A nanobody against a Leuconostoc S24 family peptidase

The target is an S24 family peptidase from Leuconostoc, possibly a single domain of it: MTSEQYLLDGKTELVPYDGEVPPHDFALVVNGDSMLPLFEDKQIIFVNKTKDVRSGQIVIADYDQQAYVKKLVKDENGCRLVSLNKQYKDLPINEEHETSIFGVVVL

The site spans strands and neighbouring loops, mixing hydrophobic side chains and exposed backbone with acidic residues and lysines.

The starting binder is a 116-residue nanobody: EVQLVESGGGLVQAGGSLGLSCSASGLAVSDATMGWYRQAPGKQREFVARIINTGITVYADTVKGRFTISRDNAKNTVYLQMNSLKPEDTAVYYCSSRLFFGPKYWGQGTLVTVSS

This is the structural model for those sequences.
């Protein structure tokens, strides 16, 4: 049995987990539906802590002191964090919003 | 204790260039979001440039194409290269840093004066 410490909207909690896990640095409990249909609310996801991230990867980001699970997109229109659930607006990475990327979700 | 020390400010002619440095201690610049801000007399402090922990850079529209933010992780130092300087670039320039979910730290500032 493995217990993992998770980040949830800038908070951490310890959650028991019974199972085989992929190689990862830490795990998260998803809060909300912004990444449907890929991740459901309360789903446990696994993350590699890295600064080497590419467009199209699902990342854990600090965006104005709030934690998000989003897709990083870099293209001719700029850099932004995108929800797979299209009811949510993109989060632009620009001068108005302080951002850092904590790691990449293991799929 | 986090400390940020700016250097490289001075007097420069319009059209000239100047490089600023920000030496950090108490954190690794490679782990932080680092930034440059400036404050002209009688104005609010304004954003100039930012480099986030992944190396993505962001610039204020007023400096795009003229200023470049960079870092040297081995020297734990962030730079602002300022080219094609204008009198309206005259300000005290501040270095900033923020770790993931951490507080924001500021340097003491370095004065840049651009004469016509």
């Amino acid at each position: 049995m493995t217990s993992e410490q998770y980040l949830l909207d800038g908070k951490t909690e310890l959650v028991p987990y019974d199972g085989e896990v992929p190689p990862h640095d830490f795990a998260l409990v998803v809060n909300g539906d912004s990444m449907l249909p890929l991740f459901e609310d309360k789903q446990i996801i696994f993350v590699n802590k890295t600064k080497d991230v590419r467009s199209g990867q699902i990342v854990i980001a600090d965006y104005d002191q709030q934690a998000y699970v989003k897709k990083l997109v870099k293209d001719e229109n700029g850099c932004r964090l995108v929800s797979l659930n299209k009811q949510y607006k993109d989060l632009p990475i620009n001068e108005e919003h302080e951002t850092s990327i904590f790691g990449v979700v293991v799929l | 204790e986090v400390q940020l020390v700016e250097s490289g400010g001075g007097l420069v002619q319009a059209g000239g260039s100047l490089g600023l440095s920000c030496s950090a201690s108490g954190l690794a610049v490679s782990d932080a979001t680092m930034g440059w801000y400036r404050q002209a007399p009688g104005k609010q402090r304004e954003f100039v440039a930012r480099i986030i922990n992944t190396g993505i850079t962001v610039y204020a529209d007023t400096v795009k194409g003229r200023f470049t933010i960079s870092r040297d992780n081995a020297k734990n130092t962030v730079y602002l290269q300022m080219n094609s300087l204008k009198p309206e670039d005259t300000a005290v320039y501040y270095c900033s840093s923020r770790l993931f979910f951490g507080p924001k730290y500021w340097g003491q500032g370095t004065l840049v004066t651009v004469s016509s």

Residues are numbered sequentially along each chain, not by an antibody scheme. All structures, and all verdicts on whether a change helps or harms binding, are computed rather than measured.

Variant 1. D31Y replaces a CDR1 aspartate that forms a salt bridge with target K51. Introducing it greatly decreases predicted affinity. No reliable pose emerges, but leaving K51 without an acidic partner is a plausible cause.

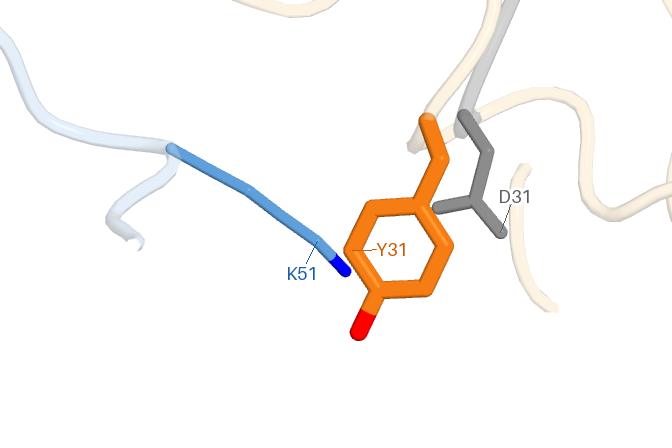
D31Y beside target K51, with the old side chain gray, the new one orange and target residues blue. The close-ups each come from a single predicted structure, whose polar contacts are dashed; a bond that most other predictions lack is treated as absent in the text.

Variant 2. I56Y changes a CDR2 residue resting against target K74 and C79. It produces tighter predicted binding and is carried forward. The tyrosine lies against target C79 and I93 and hydrogen-bonds to the C79 backbone, so its longer reach and polar tip may both help.

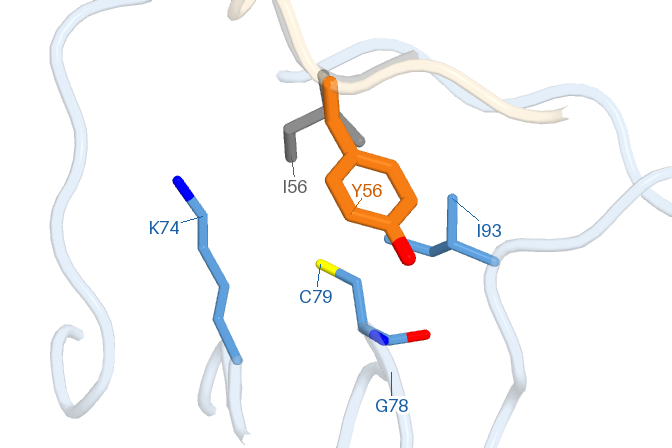
I56Y with target K74, G78, C79 and I93.

Variant 3. T54I alters a CDR2 threonine in contact with target K51, V53 and I101. Swapped into the best design so far, it boosts modelled binding and is kept. Isoleucine has the same neighbours, and probably suits these largely nonpolar surfaces better than a hydroxyl-bearing side chain does.

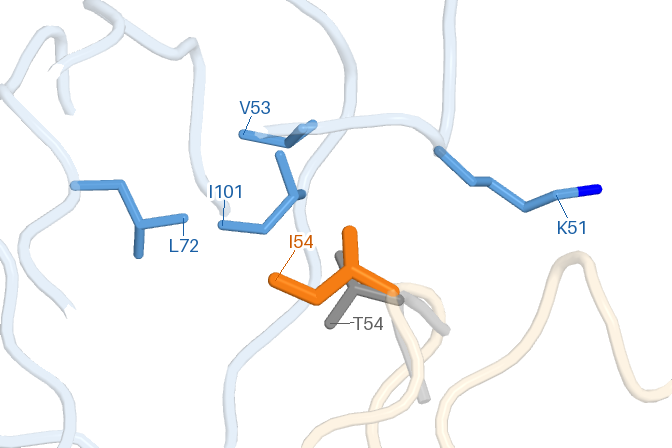
T54I with target K51, V53, L72 and I101.

Variant 4. In T33V/R98S/G102H, the binder's original T33 hydrogen-bonds to the target T99 backbone, R98 engages target Q65 and E98, and G102 grazes Q65. Introducing the set decreases predicted affinity. Valine loses the backbone bond, serine trades the E98 salt bridge for a hydrogen bond, and histidine finds no lasting partner. Binder F101 also lets go of target D62. Any of these losses could contribute.

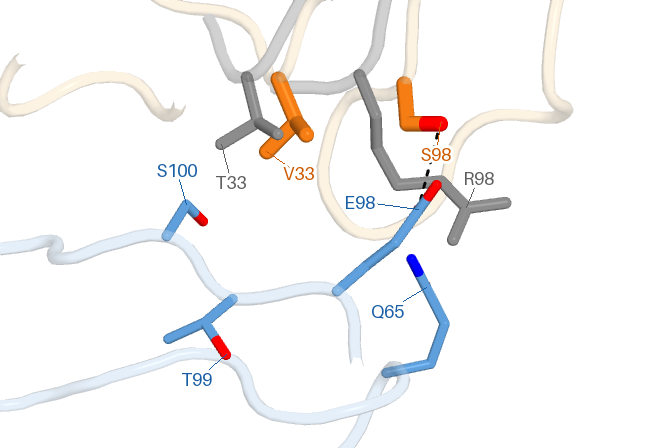
R98S and T33V with target Q65, E98, T99 and S100.

Variant 5. S30Q/N53W/F100I spans all three CDRs. Binder S30 brushes target K51, N53 touches target S100 and bonds to the I101 backbone, and F100 covers target A61, D62 and F102. The result is much weaker predicted binding. The complex cannot be modelled reliably, so crowding by tryptophan and loss of the phenylalanine ring remain only possibilities.

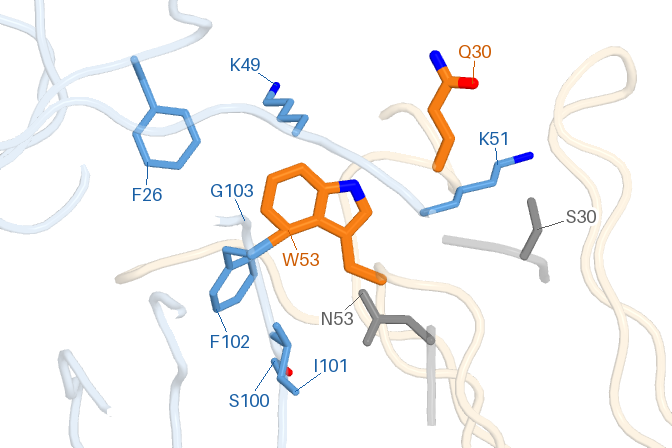
N53W and S30Q with target residues including K51, S100, I101 and F102.

Variant 6. S30A trims the serine that brushes target K51. In the best design so far, it does not appreciably alter predicted binding and is not kept. Alanine makes the same marginal contact, suggesting that the hydroxyl contributes little.

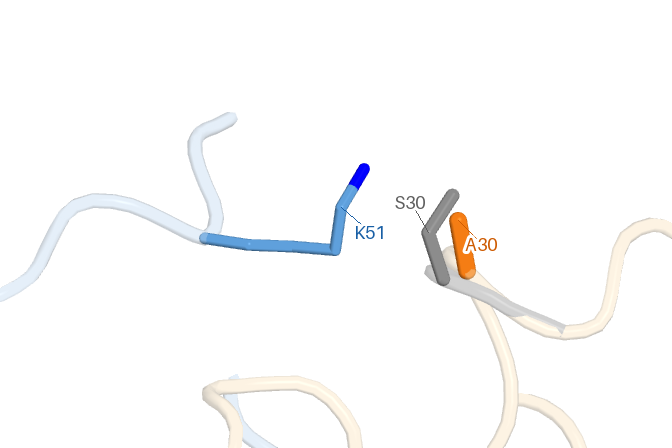
S30A beside target K51.

Variant 7. S30V/Y59M/F100H changes two residues that skim target K51 and E95, respectively, and the ring covering target A61, D62 and F102. Introducing them leaves predicted affinity about unchanged, and none is retained. Valine sits against K51, methionine stays peripheral, and histidine keeps the F102 contact while hydrogen-bonding to target S100. New contacts may offset those lost.

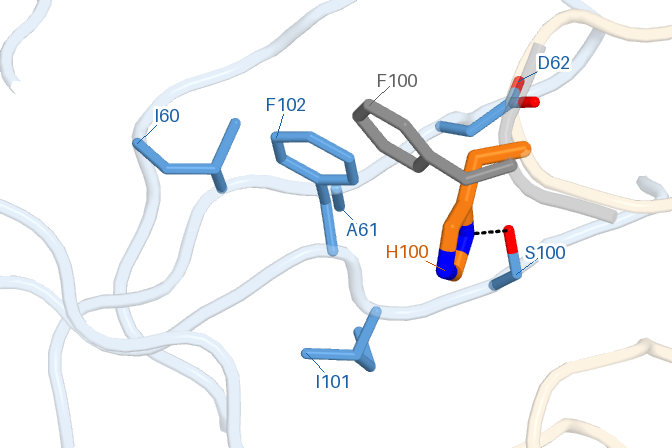
F100H with target I60, A61, D62, S100, I101 and F102.

Variant 8. K104Y replaces a CDR3 lysine salt-bridged to target E98. It produces weaker predicted binding. Tyrosine touches and hydrogen-bonds to E98, while binder R98 shifts its salt bridge to target D62 and binder R50 pairs with E98. This rearrangement apparently fails to make up for the missing positive charge.

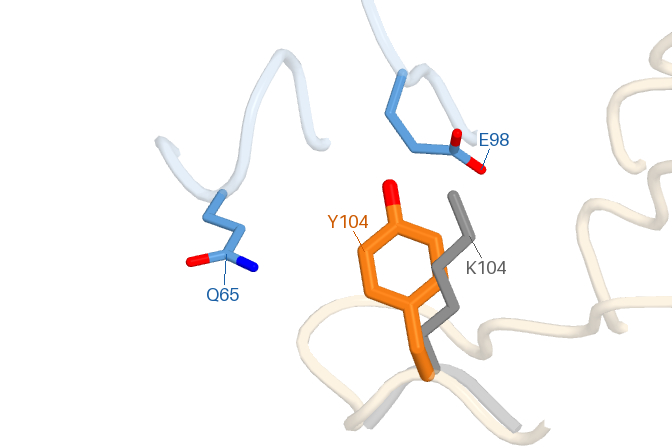
K104Y with target Q65 and E98.

Variant 9. G102F adds a ring where a CDR3 glycine grazes target Q65. Swapped in, it impairs modelled binding. The ring finds no stable contact, and neighbouring binder F101 loses its backbone bond to target D62 and its packing against D62 and Q65. The D62 losses echo variant 4, suggesting that bulk here distorts the loop.

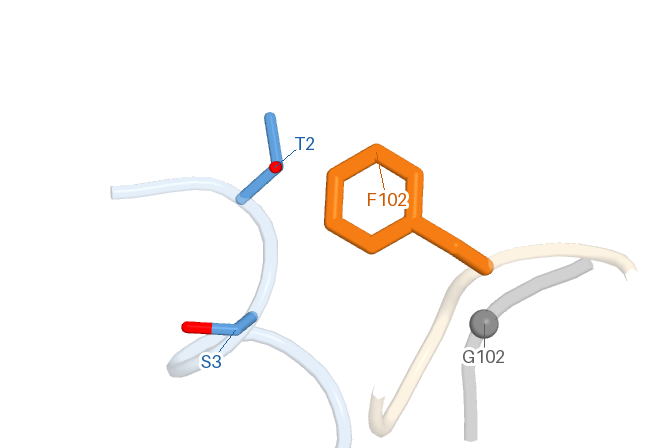
G102F with target T2 and S3.

Variant 10. I54T/Y56I/K104R restores two starting residues and exchanges one positive side chain for another. Beforehand, binder I54 touches target K51, V53 and I101, Y56 meets target C79 and I93, and K104 pairs with target E98. Introducing the set sharply decreases predicted affinity. Arginine preserves the salt bridge and threonine keeps the same neighbours, but the C79 backbone bond and I93 contact disappear. Undoing two earlier gains is the likely cause, though arginine's own effect is unresolved.

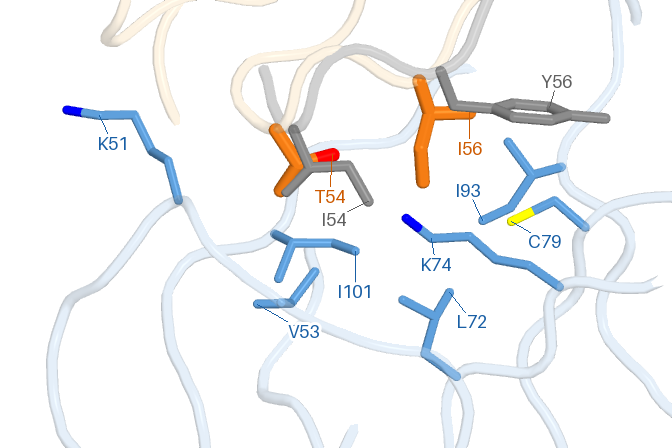
I54T and Y56I with target residues including K51, V53, C79, I93 and I101.

Variant 11. N53D/T57I/F101L changes the asparagine bonded to the target I101 backbone, a threonine with no steady partner, and a ring lying on target D62, Q65, Q66 and A67. It produces tighter predicted binding, and all three changes are carried forward. Aspartate keeps the backbone bond and takes over the target K51 salt bridge from binder D31. Leucine retains a backbone bond to D62 and all the packing except against A67, while isoleucine remains unengaged. Binder R50 gains a salt bridge to target E98, and binder F100 reaches target I60. The new charge pairs may explain the gain, but no change is tested alone.

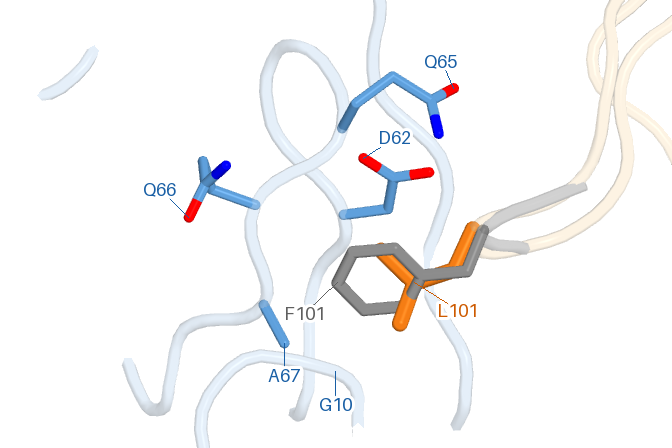
F101L with target G10, D62, Q65, Q66 and A67.

Variant 12. T33Q/I54Y/G102S alters the threonine bonded to the target T99 backbone, the isoleucine on target K51, V53 and I101, and the glycine near target Q65. Swapped into the best design so far, it severely impairs predicted binding. Glutamine keeps the backbone bond and adds one to target E98, tyrosine leaves K51 and reaches target L72 and C79, and serine only skims Q65. Binder D53 cedes K51 to binder D31, and binder R98 loses its Q65 hydrogen bond. The larger side chains may displace better interactions.

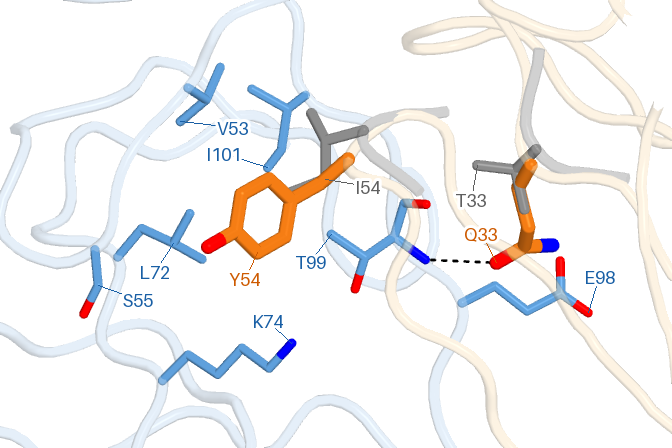
I54Y and T33Q with target residues including V53, L72, E98, T99 and I101.

Variant 13. I52W enlarges a CDR2 residue that only just reaches target I93 and T99. Introducing it greatly decreases predicted affinity. Tryptophan contacts target L72, C79, I93, T99 and I101, while binder R98 loses its hydrogen bond to target Q65. The contacts do not explain so large a drop, though the ring may be too bulky to seat without strain.

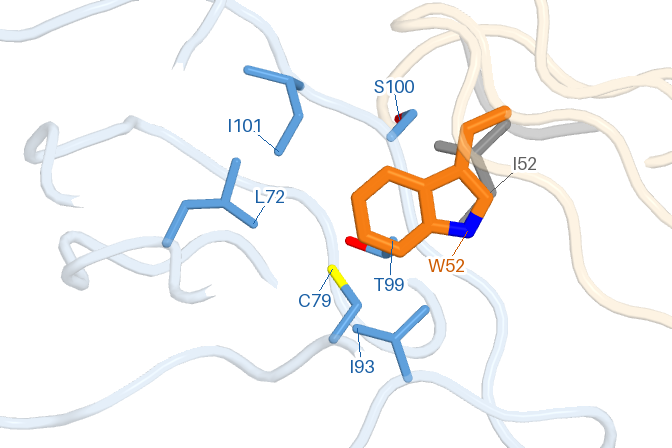
I52W with target L72, C79, I93, T99, S100 and I101.

Variant 14. Y56H replaces the tyrosine, which by now rests on target K74, C79 and I93. It produces essentially unaltered predicted binding, and tyrosine stays. Histidine contacts only C79, suggesting that a ring against this residue supplies much of what the position offers.

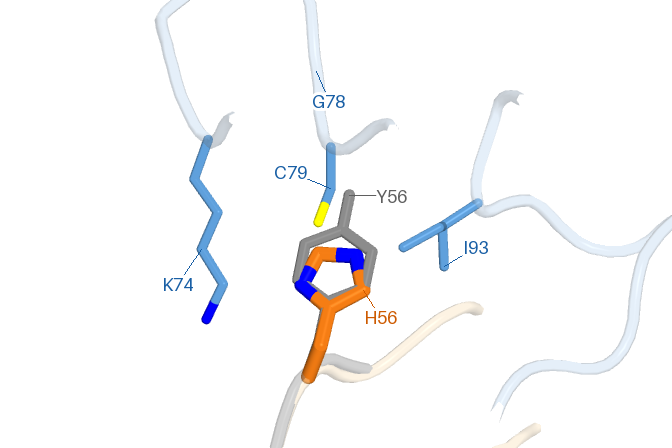
Y56H with target K74, G78, C79 and I93.

Variant 15. T33H/I52R/D53G changes the threonine bonded to target T99, the isoleucine near target I93 and T99, and the aspartate holding target K51 and the I101 backbone. Swapped in, the set badly impairs modelled binding. No dependable pose results. Losing the aspartate's interactions or crowding binder positions 33 and 52 could each be responsible.

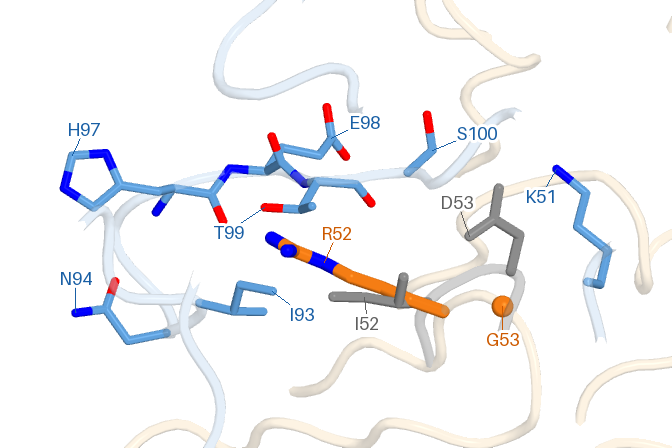
D53G and I52R laid onto the earlier design's pose, with target residues including K51, I93, T99 and S100.

Variant 16. V58K replaces a CDR2 valine lying against target N94 and E95. Introducing it steeply decreases predicted affinity. The binder's placement becomes uncertain, so contacts offer no explanation. Despite the nearby acid, this spot may need a compact nonpolar side chain.

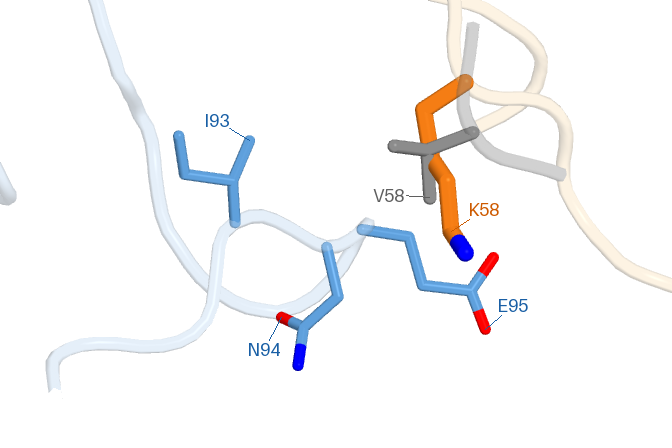
V58K with target I93, N94 and E95.

The best design overall is variant 11, which carries N53D/T54I/I56Y/T57I/F101L and is predicted to bind far better than the start, with a confidently modelled interface: EVQLVESGGGLVQAGGSLGLSCSASGLAVSDATMGWYRQAPGKQREFVARIIDIGYIVYADTVKGRFTISRDNAKNTVYLQMNSLKPEDTAVYYCSSRLFLGPKYWGQGTLVTVSS

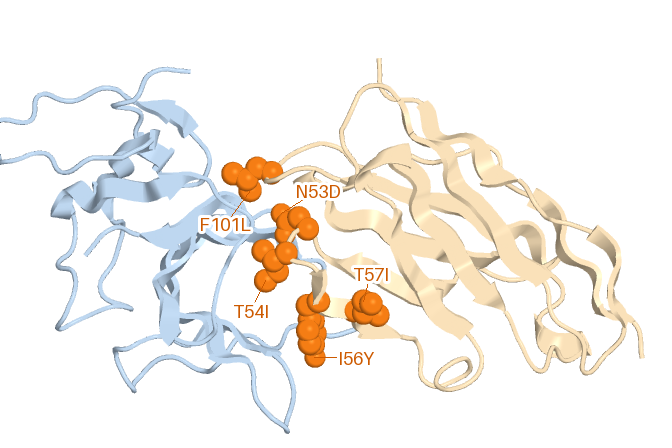
The final complex, with the target pale blue, the binder pale orange and side chains that differ from the start as orange spheres.

The predictions favor an interface carried mainly by CDR2 and CDR3. In CDR2, they favor isoleucine at 54 against target V53 and I101, tyrosine or histidine at 56 against target C79, and valine at 58. Target K51 appears to want an acidic partner, supplied by binder D31 or D53. Binder T33, R50 and D53 provide hydrogen bonds to the target backbone.

In CDR3, the favored arrangement keeps positive R98 and K104 beside target E98, a ring at 100 against target F102, and a hydrophobic residue at 101 whose backbone bonds to target D62. The predictions argue against bulk at binder positions 52 and 102, lysine at 58, and tyrosine in place of the charges at 31 or 104. Larger residues at 33 and 54 are also suspect, although they appear only in combined changes.